# Reading a nanobody interface, side chain by side chain

The surface covered here belongs to a plasmid stabilization protein from Verrucomicrobiales. It takes in a helical stretch bearing a tryptophan, a nearby strand and its adjoining loop, and an acidic spot near the N-terminus. The binder is a 117-residue nanobody (VHH).

Target sequence: MSKDKLPFRLHPEADREAIAATKWITEDDPYQGSLFKDALTSAIRKAQEQWTIYRVFDGEYRKIRVGKFTYAIIFRVQNEEIQILAVMHLHRKPGYWKERSETWSE

Starting nanobody: QVQLQESGGGLVQPGGSLRLSCAASGSTISKYVVGWYRQAPGKQREPVAISLKSGRTQYAEPVKGRFTISRDNAQNKVYLQMNSLKPEDTAVYYCWLFSLKSGKESWGQGTQVTVSS

In silico complex, binder last:
């Protein structure tokens, strides 16, 4: 394990998006649903360990594609942690998650 | 806020060496993740070498074993030692700082490195 791994937090709406995406894919193909879960876990780990290679694309936000699926995690690095704001379907308009970063509370 | 000024770029033959220096002002570099990025003509800016606050380093694969990042917190400077330079290392090199607390980054103006015979 990397000794410089940052902790992460999932915004409640990002968690709901992850659950919804997993359910949608699993209902179509349980094997692909399993691969999606693994890919999502891997994307989060990359954010925790290697965020420096995923450049900021809009203000403070970075993205990592979830494997070969049409989803990405949207995150920022702030307060010594990875803050995951969305599990976004790539066909959605970017930026809908910005309210989450402004209003996120514990 | 934090201001960064690179120096040490220039023209060098393949196989040669350069040492880039970045002077920081406005804050102490000990509070930051520090690094070097580069941008070749027609390409996107990419990370080259990163020094985490812990002192651990990260290197892009093409430069591993050839480049060494270091920092001098006392002099408030970041360095990039570049050895065994290749034509594909030709780029503008940027000093970079990032605050894990605020999530803000700072960039220098860039210094040109050209590797050509």
């Amino acid at each position: 394990m990397s000794k410089d791994k940052l902790p992460f937090r999932l915004h409640p709406e990002a968690d709901r998006e992850a659950i919804a995406a997993t359910k949608w894919i699993t209902e179509d193909d349980p094997y692909q649903g399993s691969l999606f879960k693994d890919a999502l876990t891997s994307a989060i780990r990359k954010a925790q360990e290697q965020w420096t290679i995923y450049r900021v694309f809009d203000g403070e936000y970075r993205k990592i594609r979830v494997g070969k699926f049409t989803y990405a995690i949207i995150f920022r690095v702030q307060n010594e942690e990875i803050q995951i704001l969305a599990v976004m379907h790539l066909h959605r308009k970017p930026g809908y998650w910005k309210e989450r970063s402004e209003t996120w509370s514990e | 806020q934090v201001q960064l000024q690179e120096s040490g770029g220039g023209l060098v033959q393949p196989g040669g060496s350069l040492r880039l220096s970045c002077a920081a002002s406005g804050s102490t570099i000990s509070k930051y993740v520090v690094g070097w990025y580069r941008q070749a003509p027609g390409k996107q800016r990419e990370p080259v070498a990163i020094s985490l606050k812990s002192g651990r380093t990260q290197y892009a694969e093409p430069v591993k074993g050839r480049f060494t990042i270091s920092r001098d917190n006392a002099q408030n400077k970041v360095y990039l030692q570049m050895n065994s330079l290749k034509p594909e290392d030709t780029a503008v090199y940027y000093c970079w700082l990032f605050s894990l607390k605020s999530g803000k980054e700072s960039w220098g103006q860039g210094t040109q490195v050209t590797v050509s015979s």

Residues are numbered sequentially along each chain, not by an antibody scheme. All structures are computed, and every verdict on binding is a prediction from those models, not a measurement. Each candidate is built from, and compared with, the best so far, called the working design.

## Candidate 1

Q: What does L52Y+S54L+L100K do to the starting nanobody?

A: The predicted effect is strongly negative, and no reliable pose emerges. In the starting design, CDR2 residues L52 and S54 meet target D4, by packing and by a hydrogen bond respectively. L100 in CDR3 lies against target W51 and E80. Losing a hydroxyl, adding bulk and putting a charge in a greasy spot could each hurt, but their shares cannot be separated. The starting design stays.

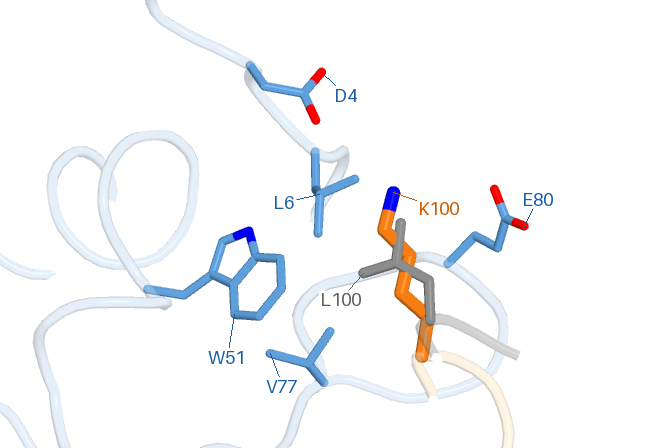
L100K near target D4, L6, W51, V77 and E80, with the old side chain gray, the new one orange and target residues blue. Here and below, any dashes link polar atoms that lie close in one sampled model; a bond that most other predictions lack is treated as absent in the text.

## Candidate 2

Q: How does Q58Y, in CDR2, fare?

A: Its predicted effect is strongly negative, with no trustworthy placement on the target. Binder Q58 hydrogen-bonds to target T52 and to the backbone of target E49. A glutamine amide can donate and accept at the end of a flexible arm, and a rigid tyrosine ring probably cannot reproduce that geometry. Q58 is kept.

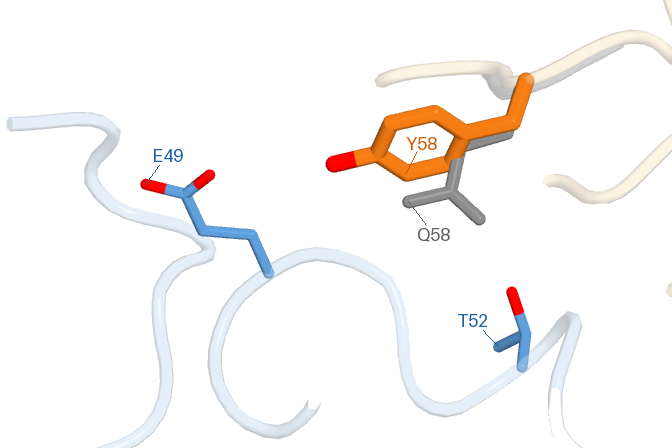
Q58Y shown with target E49 and T52.

## Candidate 3

Q: What follows from F98Y in CDR3?

A: A large negative effect is predicted, and the complex cannot be modelled with confidence. Binder F98 rests against target W51 and V77. Tyrosine adds only a hydroxyl, so the likely inference is that this nonpolar site lacks either room or a partner for it. Phenylalanine remains.

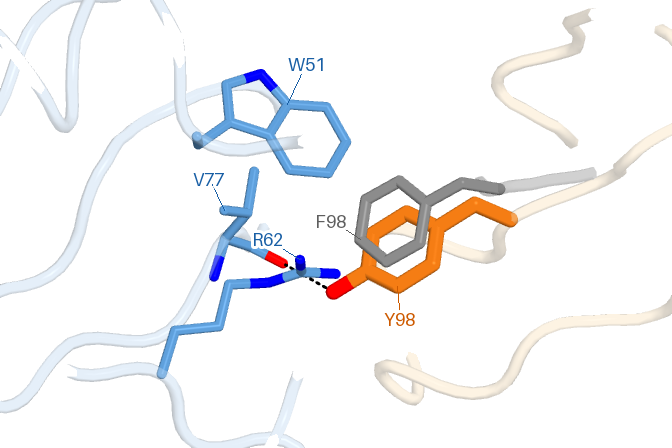
F98Y among target W51, R62 and V77.

## Candidate 4

Q: What happens with V33M in CDR1?

A: The predicted effect is positive. Both side chains pack against target W51, and flexible methionine may adapt well to the ring. Elsewhere, binder Q58 trades its hydrogen bond with target T52 for one with D4, and binder E105 gains a salt bridge to target R62. The links from binder K53 to target E80 and binder S54 to target D4 disappear. With so much rearranged, the cause is uncertain. This becomes the working design.

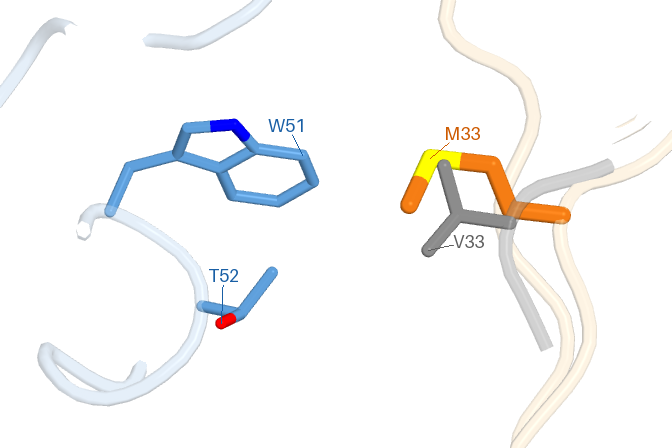
V33M beside target W51 and T52.

## Candidate 5

Q: How does L52K+R56I+L100M compare with the working design?

A: Here the predicted effect is negative. In CDR2, L52 and R56 only graze target D4. The new K52 forms a salt bridge with it, while I56 has no lasting contact and binder Q58 loses its bond to D4. In CDR3, M100 retains leucine's contacts and also reaches target L6 and V77. Added contacts evidently do not ensure a better prediction, though no single replacement can be blamed. None is carried forward.

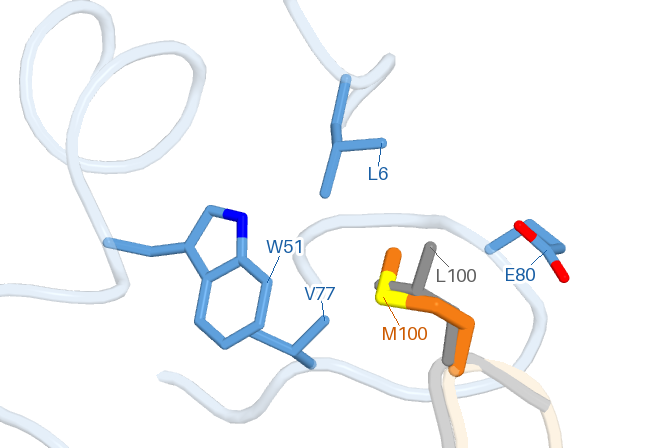
L100M with target L6, W51, V77 and E80.

## Candidate 6

Q: What is the effect of I50S in CDR2?

A: It is predicted to be neutral. Binder I50 packs against target T52, and serine keeps that contact while adding a hydrogen bond. The pose moves: binder Y37 leaves the target T52 backbone for R62, and binder E46 pairs with target R55. Meanwhile, binder Q58 lets go of target D4, and binder E105 of target R62. Gains and losses seem to cancel, and I50 stays.

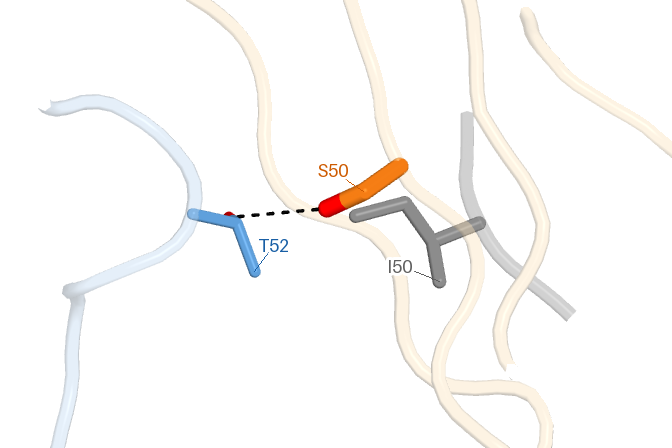
I50S next to target T52.

## Candidate 7

Q: And I50L at the same position?

A: The predicted effect is neutral again. Leucine packs against target T52 as isoleucine does, and also touches target M1. Threonine offers both a methyl and a hydroxyl, which may explain why nonpolar and small polar neighbours are equally acceptable. The working design is unchanged.

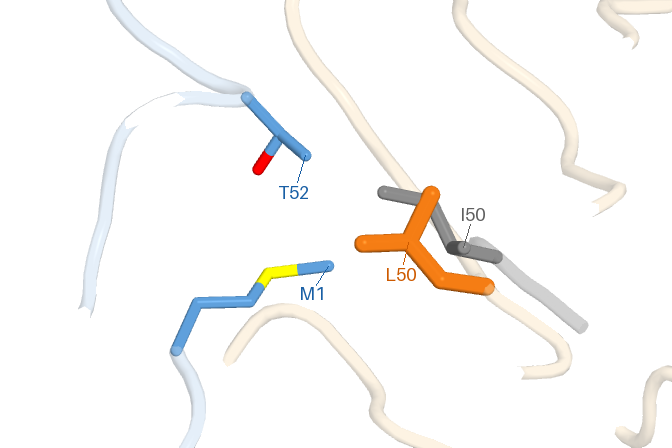
I50L with target M1 and T52.

## Candidate 8

Q: What does E105S, in CDR3, bring?

A: A positive effect is predicted. Binder E105 forms a salt bridge with target R62, whereas serine hydrogen-bonds to target E60 through both side chain and backbone. Removing a negative charge near E60 plausibly helps.

The pose also shifts. Framework Y37 bonds to target R62 instead of the T52 backbone, framework E46 packs and forms a salt bridge with target R55, and binder Q58 releases target D4. Similar changes accompany the neutral I50S, so they may not explain the gain alone. The working design now carries V33M+E105S.

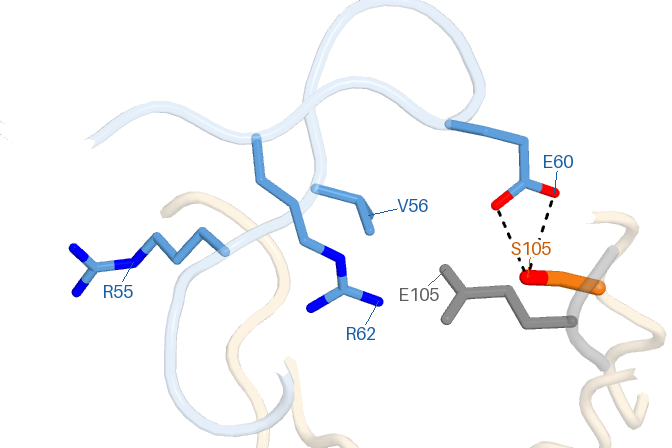
E105S with target R55, V56, E60 and R62.

## Candidate 9

Q: How does T28S, in CDR1, compare?

A: The prediction is essentially unchanged. Neither threonine nor serine makes a persistent contact with the target, so dropping a methyl group here presumably leaves the interface alone. T28 is retained.

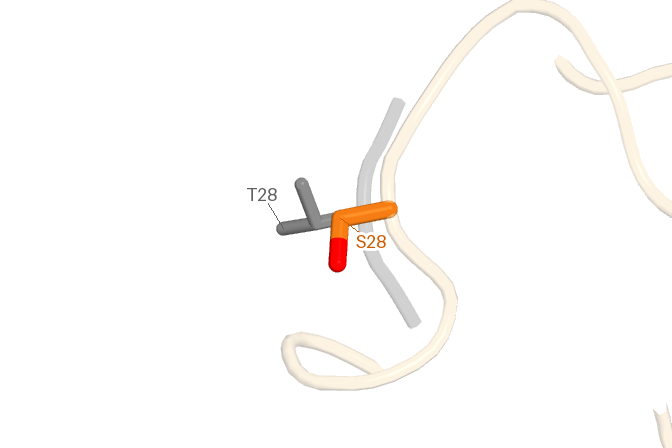
T28S, with no target residue near enough to draw.

## Candidate 10

Q: What comes of S99D in CDR3?

A: Its predicted effect is neutral. Although position 99 lies between the binder's F98 and L100, neither serine nor aspartate engages the target steadily. The added charge probably points away from the interface. The working design keeps serine.

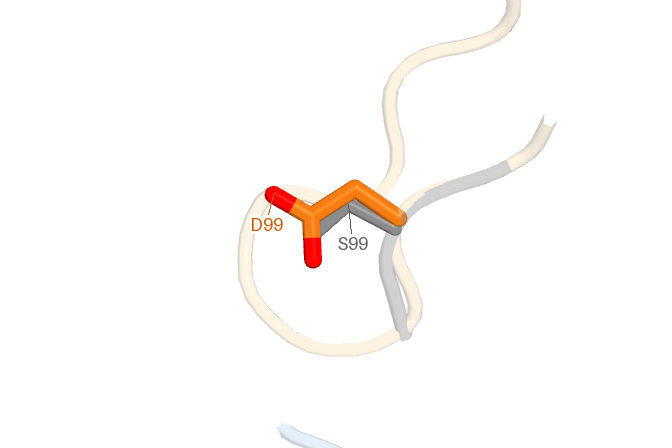
S99D, with no target residue within drawing range.

## Candidate 11

Q: What does G103I do in CDR3?

A: The predicted effect is strongly negative, leaving no dependable pose. Binder G103 lightly brushes target E60, V77 and Q78. Glycine fits tight spaces and allows backbone angles that branched isoleucine resists, so crowding or a distorted loop could be responsible. Glycine stays.

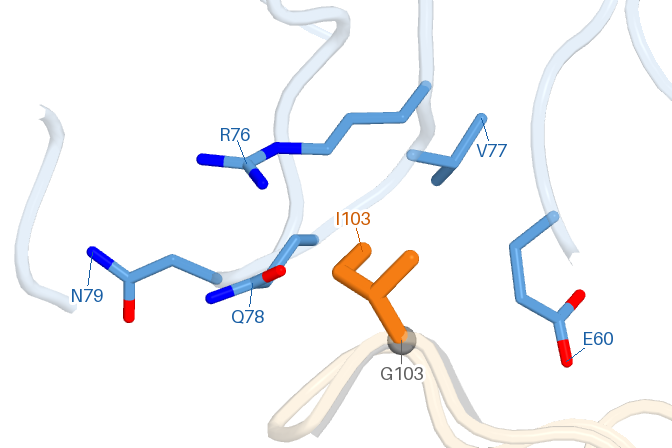
G103I laid onto the earlier design's pose, with target E60, R76, V77, Q78 and N79.

## Candidate 12

Q: How does S102W, also in CDR3, turn out?

A: The effect is predicted to be negative. Serine makes only glancing contact with target Q78, and tryptophan does no more. The contacts do not explain the decline, though a large ring with little to lie against may burden the loop. The replacement is dropped.

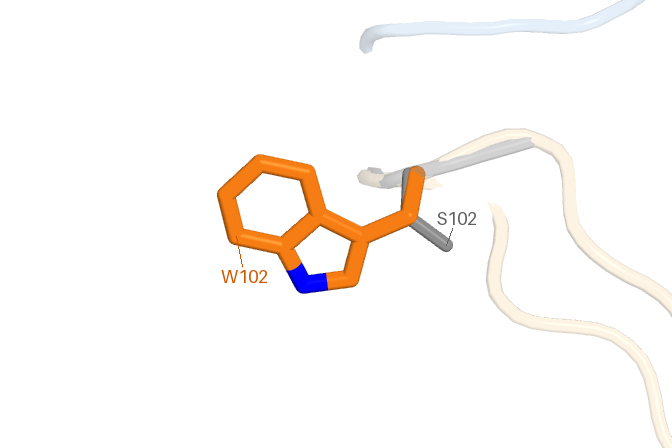
S102W, with no target residue close enough to show.

## Candidate 13

Q: What results from L52V in CDR2?

A: This has a negative predicted effect. In the current pose, binder L52 packs against target D4, which the shorter valine scarcely reaches. The salt bridge from binder K53 to target E80, present again in the working design, is also lost. Leucine's reach seems useful, and it is kept.

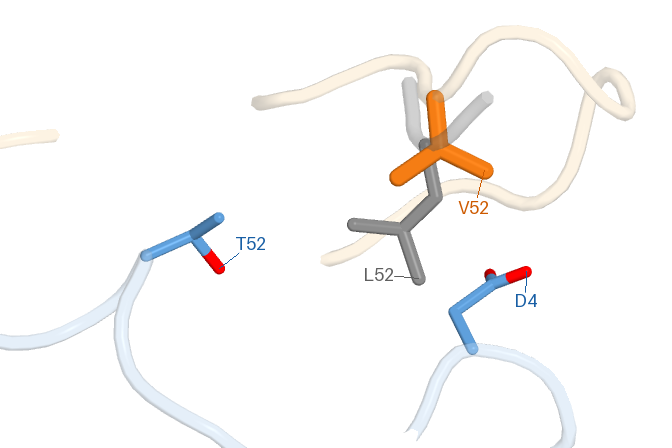
L52V near target D4 and T52.

## Candidate 14

Q: What does M33V+S99D+S102T do?

A: Together they have a positive predicted effect. The restored V33 in CDR1 packs against target W51, as methionine does. In CDR3, D99 stays clear of the target and T102, like serine, only skims target Q78. Binder K53 loses its salt bridge to target E80.

These contacts do not account for the gain. S99D alone is neutral, and the other replacements are not isolated in this background, so none earns the credit. Methionine's earlier advantage may depend on context. This becomes the working design.

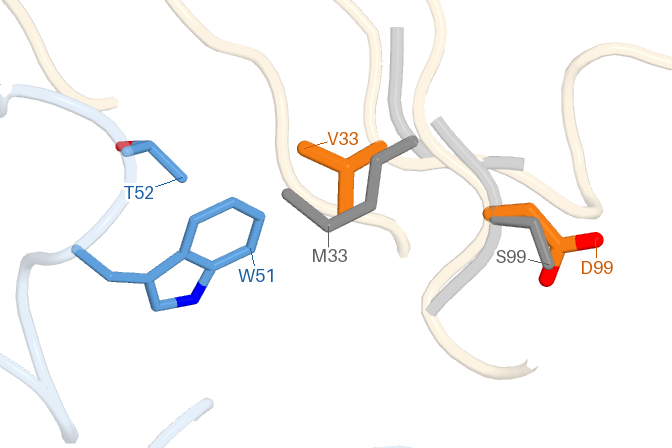
M33V and S99D, with target W51 and T52.

## Candidate 15

Q: What happens with L100N in CDR3?

A: The model predicts a large negative effect. Binder L100 packs against target W51 and E80, and its backbone hydrogen-bonds to those of target N79 and E80. Asparagine loses all of this, making only a hydrogen bond to the target V77 backbone. Binder E46 also stops packing against target R55. Leucine's nonpolar bulk probably seats the loop so that the backbones can pair. L100 stays.

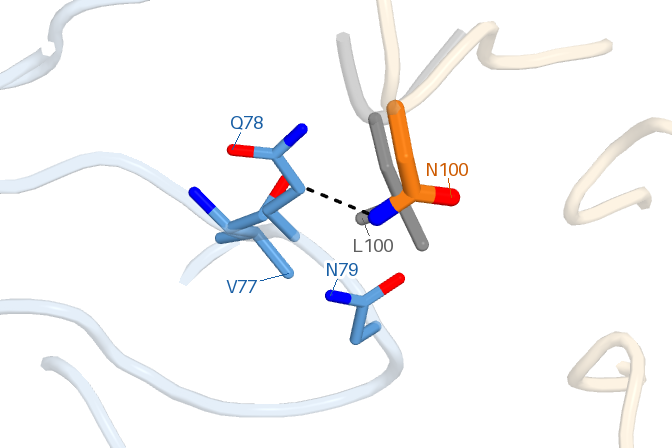
L100N with target V77, Q78 and N79, the old binder laid onto the new pose.

## Candidate 16

Q: How does G103H, in CDR3, fare?

A: Its predicted effect is strongly negative. Where glycine only brushes the target, histidine packs against target E60 and hydrogen-bonds to it, but the pose moves. Binder I50 gains contact with target W51, and binder L52 with target L6 and E80. Framework Y37 loses target R62, while framework Q44 and E46 lose target R55. As with isoleucine, a bulky side chain here seems incompatible with the working pose. Glycine is retained.

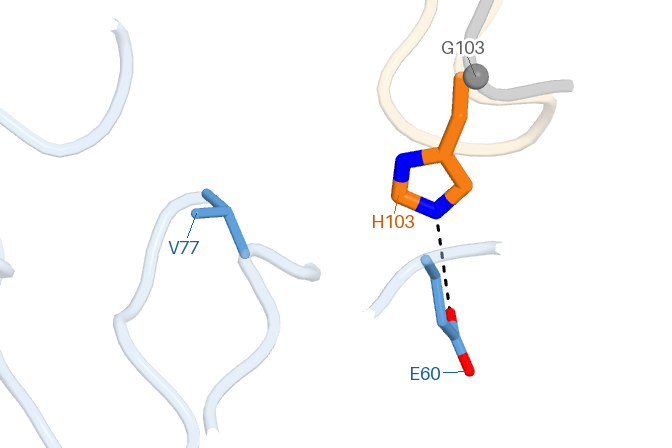
G103H with target E60 and V77, the old binder laid onto the new pose.

## The best design overall

Candidate 14 is the best, with a confidently modelled interface and a large predicted improvement over the start. With position 33 back to valine, its net change is S99D+S102T+E105S.

Final nanobody: QVQLQESGGGLVQPGGSLRLSCAASGSTISKYVVGWYRQAPGKQREPVAISLKSGRTQYAEPVKGRFTISRDNAQNKVYLQMNSLKPEDTAVYYCWLFDLKTGKSSWGQGTQVTVSS

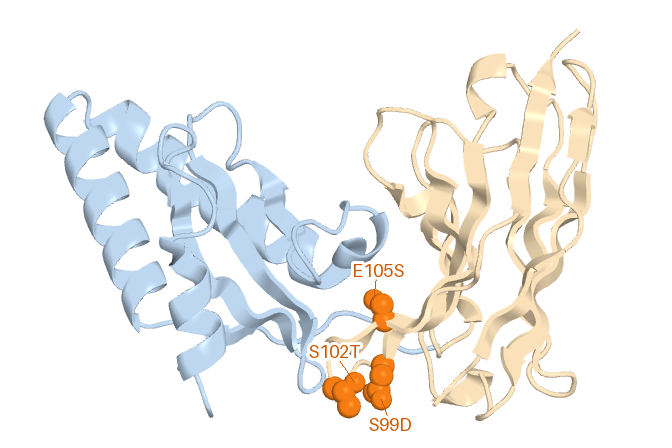
The final complex, target pale blue and binder pale orange, with side chains that differ from the start as orange spheres.

## What this target wants

The predictions favor nonpolar cover for target W51, supplied by binder V33, W96, F98 and L100. Position 98 prefers phenylalanine to tyrosine, and position 100 prefers leucine to asparagine. Backbone bonds from binder L100 and K101 secure the target loop at N79 and E80.

Around this core, the models favor specific polar partners: binder Q58 for target E49 and T52, binder S54 for target D4, and binder S105, instead of glutamate, for target E60. Binder L52 also reaches target D4. The framework contributes too, with Y37 bonding to target R62, Q44 and E46 lying against target R55, and P47 against target residues 52 to 55.

Binder positions 28, 50 and 99 tolerate the replacements tried. The predictions argue against tyrosine at binder position 58 or 98, a polar side chain at 100, shortening L52, tryptophan at 102, and bulk in place of G103, even when it brings a new hydrogen bond.